Engineer: The target is a PIN domain-containing protein from Betaproteobacteria.

Target sequence: MRTPATALPTVILDTNAVLDWLVFRNPEFKPIAAAIVGGDLRWIATPWMREELDQVLTRGHLDAWLHDRADIDAHWSQHCTMQQAPAPAGPPGRLRCSDPDDQPFIDLARAAGARWLISRDRAVLKLARRLREHGVAVIPPGAWRPLVEAG

Starting minibinder sequence: MKFAEYLSEEFLEKAVKSGKKAFAKEGITFKNNEEFLEYVQKEAKKSDNGSSVKGQIFYLMSEVLKLLMKRQ

A model of the two together, with the target as the first chain:
């Protein structure tokens, strides 16, 4: 690994975080969004994660918030680096999540060496210490701060 | 979620109507907004009050319903 100042830290957003950003337009997401859009964070996802978002939006419960589906598509295509789901390296062991729908986010974070997994899901947060042992910080959207230069 | 408090009554009505339609596609209908509210509040509790994706949808709908019903 060379020049950490030029290597983009990687972030993974769970589905709620994407909804907060692109559907509900929650102001608490603004720092992360600015970092992703500005090219300071690499946002990664798998096709399964995009499909999960699409299924949520297609069910219709959030139609009142969906002013422009094409804008969501554009943000994803412009700012998300899509990756294939990692091949299973074996059982998840200490990183098994009690909610199996959250396991793909944890698996990608481990396999990709993500710096952050943005989630407020309590099943994911219960794994925060174990994920930190793998270099991954699990934090809710409102707690994320841009990196500050050391003096 | 505090952002719901500044939404217009027209938007709140649209959100409730859209929600009812979506639940109806899933085979779940409600006699009135009180039944709808009771249902989504119960489901939100099962999903840790919006911690999961499913729970967030239920919690959001419950907040929208409460605000609309207070204004009417």
């Amino acid at each position: 690994m060379r020049t950490p100042a030029t290597a983009l830290p990687t972030v993974i957003l769970d589905t709620n975080a994407v909804l907060d950003w692109l559907v509900f337009r929650n102001p608490e997401f603004k720092p992360i969004a600015a970092a992703i859009v500005g090219g300071d964070l690499r946002w990664i996802a798998t096709p399964w994660m995009r499909e999960e978002l699409d299924q949520v939006l297609t069910r219709g419960h959030l139609d009142a918030w969906l002013h422009d589906r094409a804008d969501i598509d554009a943000h994803w295509s412009q700012h998300c680096t899509m990756q294939q789901a990692p091949a299973p390296a074996g059982p998840p062991g200490r990183l098994r999540c009690s909610d199996p729908d959250d396991q793909p986010f944890i698996d990608l974070a481990r396999a990709a060496g993500a710096r952050w997994l943005i989630s407020r899901d309590r099943a994911v947060l219960k794994l925060a210490r174990r994920l930190r042992e793998h270099g991954v910080a699990v934090i809710p959207p409102g707690a994320w701060r841009p990196l500050v230069e050391a003096g | 979620m505090k952002f719901a408090e500044y939404l217009s009554e027209e938007f709140l009505e649209k959100a409730v109507k859209s929600g009812k339609k979506a639940f109806a596609k899933e085979g779940i209908t409600f006699k009135n907004n009180e039944e709808f509210l009771e249902y989504v509040q119960k489901e939100a509790k099962k999903s840790d009050n919006g911690s999961s994706v499913k729970g967030q949808i239920f919690y959001l709908m419950s907040e929208v319903l409460k605000l609309l019903m207070k204004r009417q």

Analyst: All structures and binding effects discussed here are computed predictions, not measurements.

Engineer: What happens if the binder takes F to Y at position 23 and I to F at position 57?

Analyst: That is a large predicted loss. Both original side chains rest against target H61, and the variant has no reliable bound pose. Added bulk may crowd that histidine, though neither mutation can be singled out.

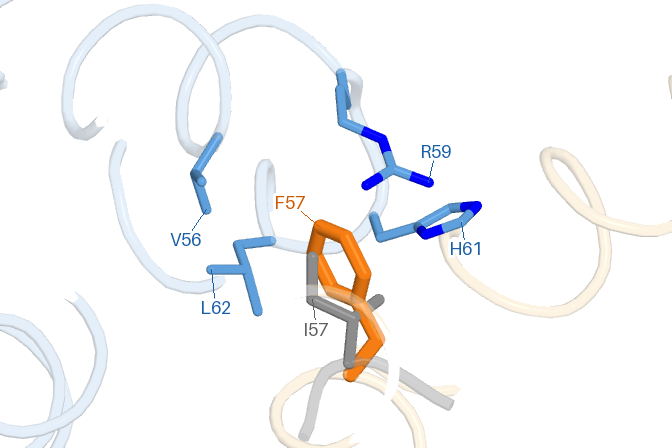
I to F at position 57 near target V56, R59, H61 and L62, with the old side chain gray, the new one orange and target residues blue. In every panel, a dashed line is a polar contact in that particular model; some don't hold up in repeat predictions, and the text doesn't count them.

Engineer: And F to I at position 3, with A to F at position 15?

Analyst: The variant ranks far worse, with no dependable pose. Binder F3 lies against target F24, and binder A15 against target W65. Losing an aromatic partner or forcing a ring into an alanine's space could each be responsible.

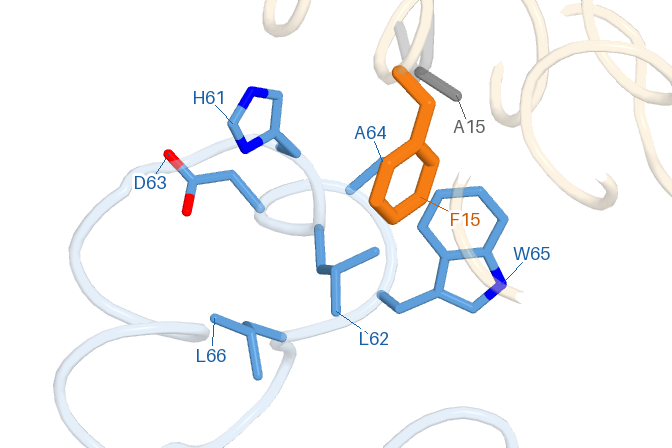
A to F at position 15, overlaid on the baseline pose near target H61, L62, A64 and W65.

Engineer: What about A to R at position 22?

Analyst: A large loss is predicted. The alanine, in the binder's second helix, nestles against target G60 and H61. Arginine leaves the pose uncertain, plausibly because it is too long for that spot.

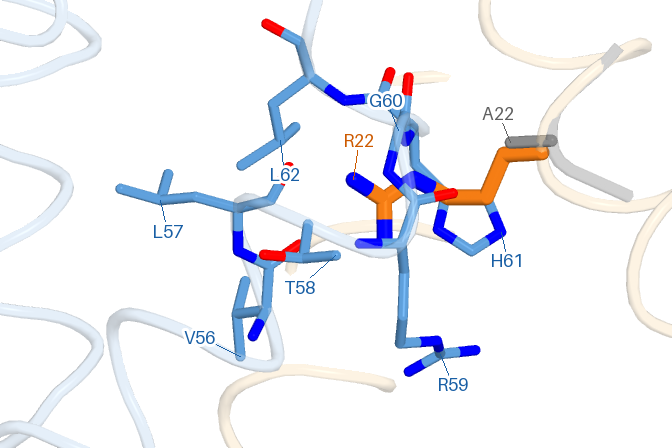
A to R at position 22, overlaid on the baseline pose near target R59, G60 and H61.

Engineer: How about A to E at position 22?

Analyst: It also ranks far worse, without a trustworthy pose. Since either charge disrupts the fit against target G60 and H61, I infer that size or burial of a charge matters more than its sign.

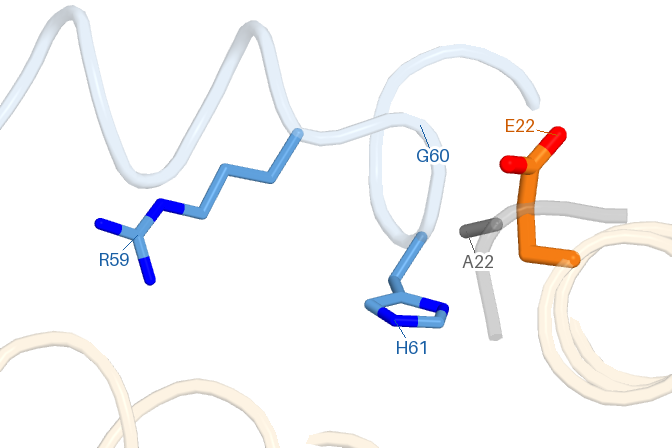
A to E at position 22, beside target R59, G60 and H61.

Engineer: What does V to Y at position 53 do?

Analyst: It brings a predicted loss. The valine, in the binder's fourth helix, touches target T15, N16 and V56. Tyrosine reaches E52 but gives up N16, suggesting that the rigid ring fits this patch less well.

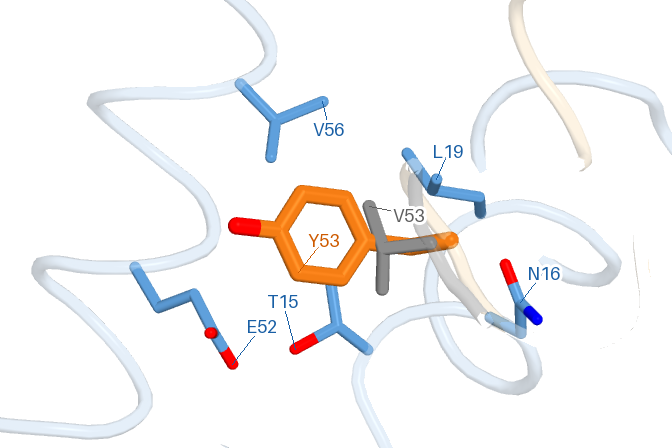
V to Y at position 53, among target T15, N16, E52 and V56.

Engineer: And V to L at position 53, with K to R at position 70?

Analyst: This variant ranks better and becomes the baseline, with both mutations carried forward. Leucine keeps target T15, N16 and V56 while adding E52. Position 70 makes no lasting target contact with either side chain, so leucine's extra reach is the likelier explanation, though it is not isolated.

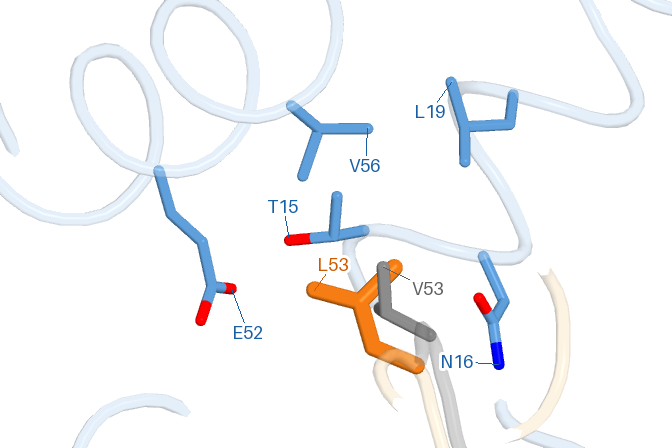
V to L at position 53, among target T15, N16, E52 and V56.

Engineer: What about L to F at position 53 and L to I at position 60?

Analyst: Together they give a predicted loss. Binder I60 keeps the leucine's partners, target F24 and W65, but F53 loses target N16, as tyrosine did. Binder S51 also loses its hydrogen bond to the backbone of target R122. The ring is a suspect, but either mutation could contribute.

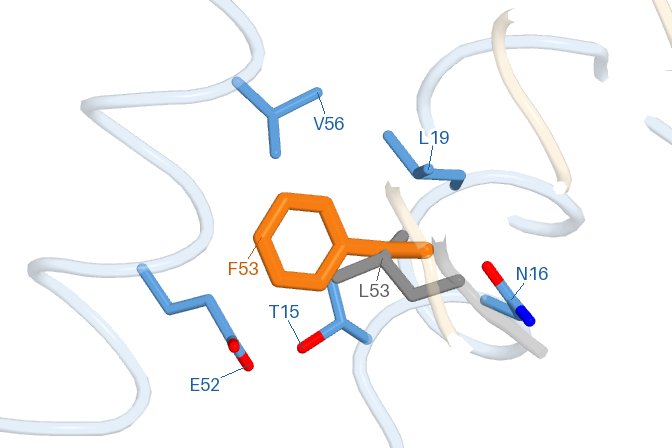
L to F at position 53, among target T15, N16, E52 and V56.

Engineer: How does G to M at position 19 fare?

Analyst: It is a predicted gain and joins the baseline. Glycine only grazes target H61, whereas methionine lies against target W65. Its flexible, nonpolar side chain probably fills space beside the tryptophan, and it may also steady the second helix.

Elsewhere, binder F3 gains target N26, and binder E26 forms a hydrogen bond with target H61. The gain comes even though binder K14 leaves target A64, and binder D48 loses its salt bridge with target R122 and sits near the like-charged D121.

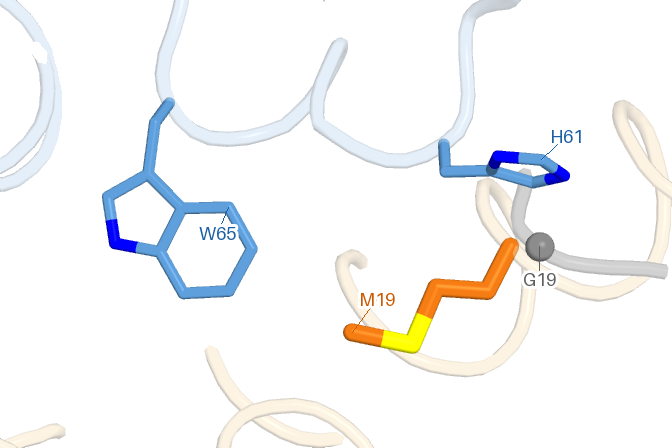
G to M at position 19, beside target H61 and W65.

Engineer: And F to Y at position 3, with L to F at position 53?

Analyst: The pair ranks far worse. Binder Y3 keeps target F24 but loses N26, while binder F53 keeps target T15 and E52 but loses N16 and V56. The bond from binder E26 to target H61 and the contact of binder S51 with target D121 disappear too. Again a ring at 53 accompanies a loss, though its share is unknown.

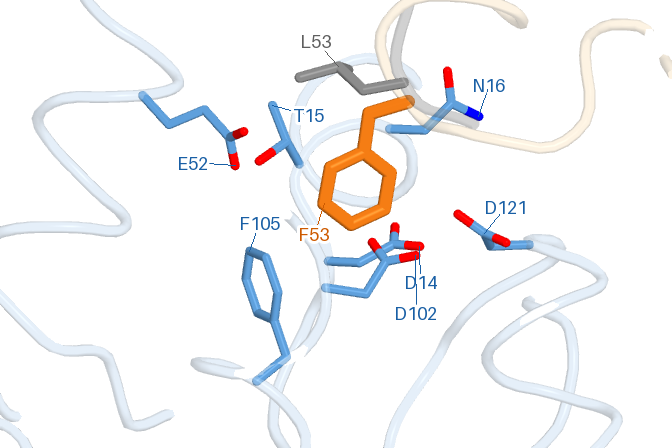
L to F at position 53, near target T15, N16, E52 and D121.

Engineer: What about A to L at position 22 and E to P at position 26?

Analyst: The predicted loss is large, and no convincing pose emerges. Leucine may crowd target G60 and H61. Proline cannot replace the glutamate's salt bridge with target R59 or its hydrogen bond with H61, and may distort the helix. Either could suffice.

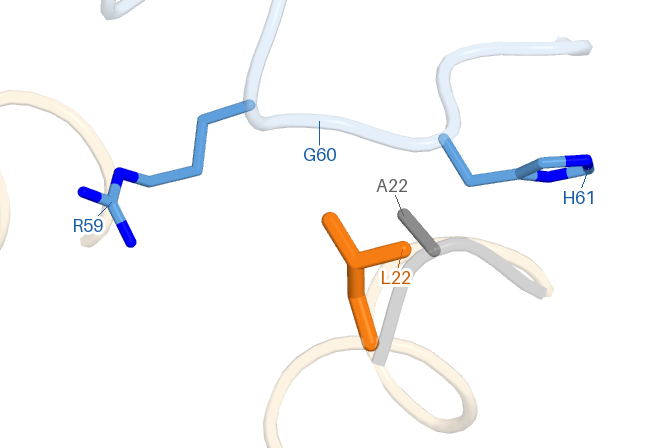
A to L at position 22, beside target R59, G60 and H61.

Engineer: What does S to G at position 52 do?

Analyst: The ranking is about the same, so the baseline stays. Both residues in this binder loop only brush target N16, D99 and D121, so the hydroxyl seems dispensable. Binder D48 moves away from target D121 without evident benefit.

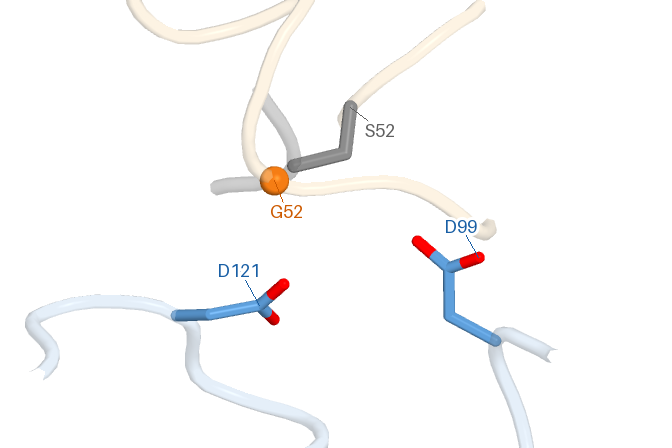
S to G at position 52, near target D99 and D121.

Engineer: And Q to D at position 56?

Analyst: That ranks worse. Aspartate keeps the glutamine's contact with target N16 and even adds a hydrogen bond to it, but binder F3 loses target N26 and binder S51 no longer nestles against target R122. A negative charge near target D121 may cost more than the new bond returns.

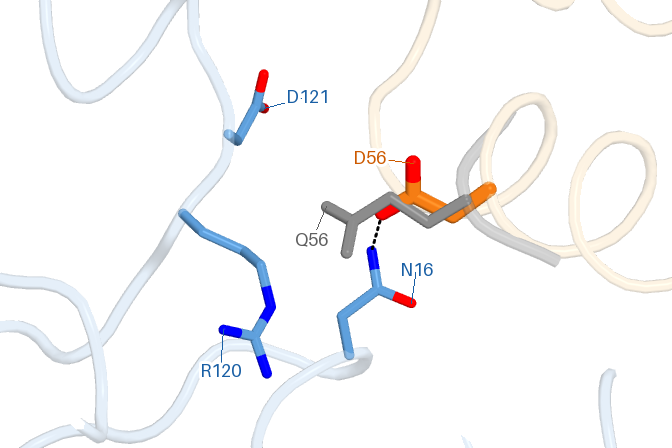
Q to D at position 56, near target N16, R120 and D121.

Engineer: How about I to V at position 57?

Analyst: A loss is predicted. In the baseline, isoleucine sits against target L19 and V56. Valine only skims N16, L19 and L62, and binder E26 loses its bond to target H61. Removing one carbon probably leaves this hydrophobic patch underfilled.

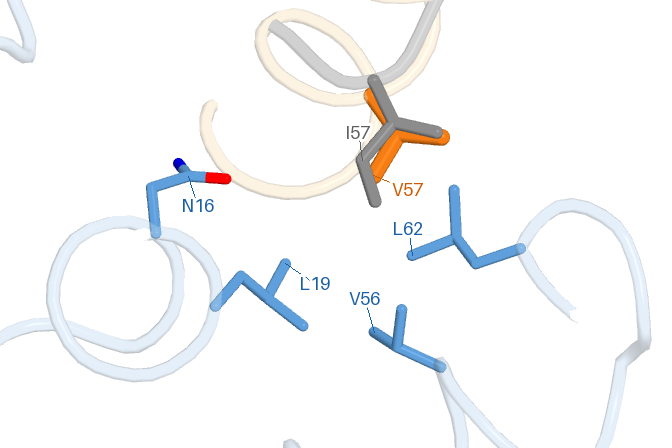
I to V at position 57, among target N16, L19, V56 and L62.

Engineer: And A to H at position 22, with S to N at position 51?

Analyst: This variant ranks far worse and cannot be placed reliably. The serine contacts target D121 and R122, hydrogen bonding to the latter's backbone. Asparagine might disturb that, but histidine crowding target G60 and H61 could explain the result alone.

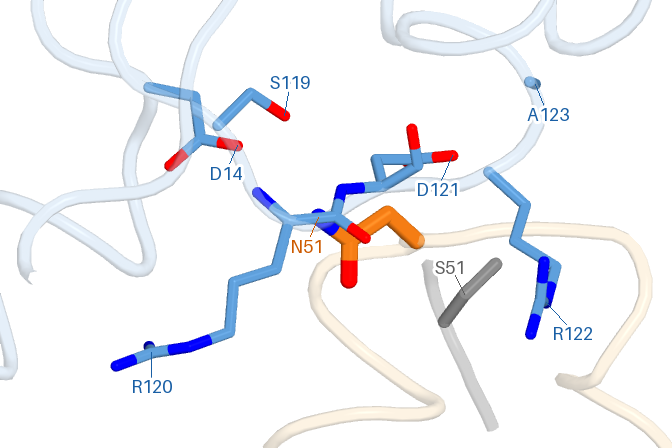
S to N at position 51, overlaid on the baseline pose near target R120, D121, R122 and A123.

Engineer: What about F to H at position 23 and I to L at position 57?

Analyst: Little change is predicted, and neither is kept. Binder H23 still meets target H61, while binder L57 holds target V56 and trades L19 for L62. Binder E26 loses its bond to target H61, and binder L53 slips off target V56. Roughly preserving size and shape may make the pair tolerable.

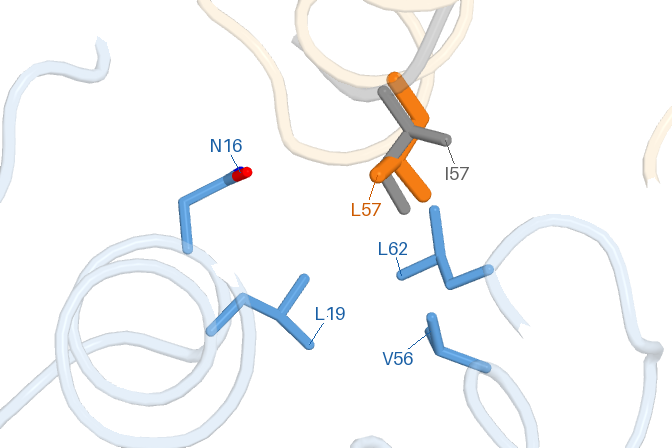
I to L at position 57, among target N16, L19, V56 and L62.

Engineer: What does T to V at position 29 do?

Analyst: It ranks level with the baseline and is not adopted. Neither side chain in this binder loop makes a persistent target contact, which fits the lack of effect.

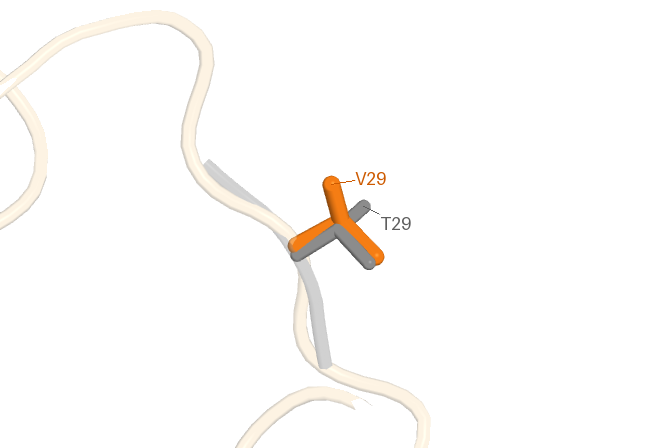
T to V at position 29, with no target residue close enough to draw.

Engineer: And A to K at position 22?

Analyst: That is a large predicted loss, with no reliable pose. Like arginine and glutamate, lysine probably cannot fit where alanine's methyl group meets target G60 and H61.

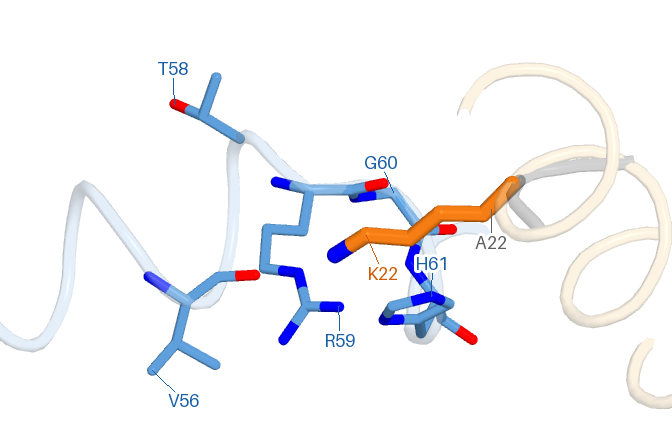
A to K at position 22, overlaid on the baseline pose near target R59, G60 and H61.

Engineer: How about F to Y at position 58?

Analyst: The ranking hardly moves, so the baseline stands. Phenylalanine has no regular target partner, and tyrosine only grazes target R59. Binder E26 loses its bond to target H61, which suggests that bond is not essential.

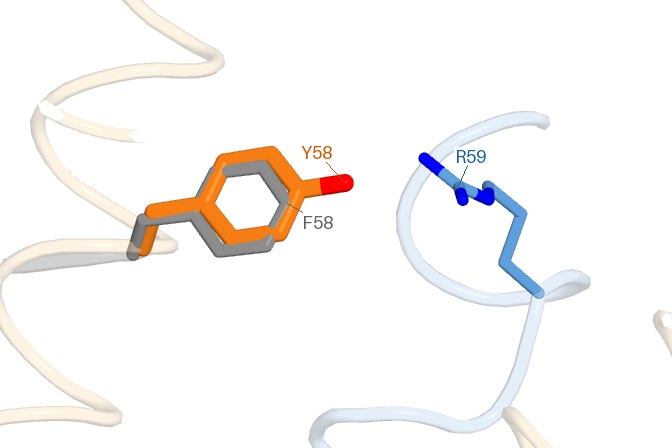
F to Y at position 58, near target R59.

Engineer: Which design ranks best overall?

Analyst: The one carrying G to M at position 19, V to L at position 53 and K to R at position 70. It ranks far better than the start, and its interface is predicted with confidence.

Final sequence: MKFAEYLSEEFLEKAVKSMKKAFAKEGITFKNNEEFLEYVQKEAKKSDNGSSLKGQIFYLMSEVLKLLMRRQ

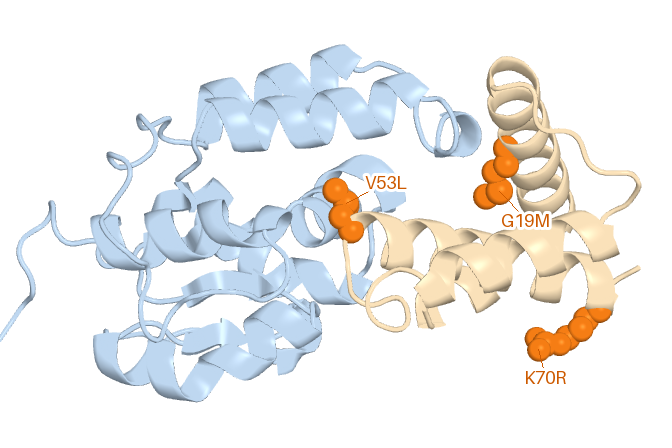
The whole final complex, with the target pale blue, the binder pale orange and side chains differing from the start as orange spheres.

Engineer: So what does this target want from a binder?

Analyst: The predictions favor closely fitted, nonpolar coverage. Target W65 is surrounded by binder F11, A15, M19, L60 and V64, with methionine preferred over glycine at 19. Target F24 meets binder F3 and L60, and target H61 meets binder A22, F23 and M61.

They also favor medium aliphatic side chains at binder positions 53 and 57: leucine against target T15, N16, E52 and V56, and isoleucine against L19 and V56. Among the polar contacts, binder Q56 stays neutral beside target N16, binder E26 pairs with target R59, and binder S51 bonds to the backbone of target R122, though those last two are never changed alone.

Above all, the predictions favor keeping binder position 22 small, since every larger replacement comes with a large loss. They also argue against aromatic rings at 53, aspartate at 56 and shrinking 57 to valine.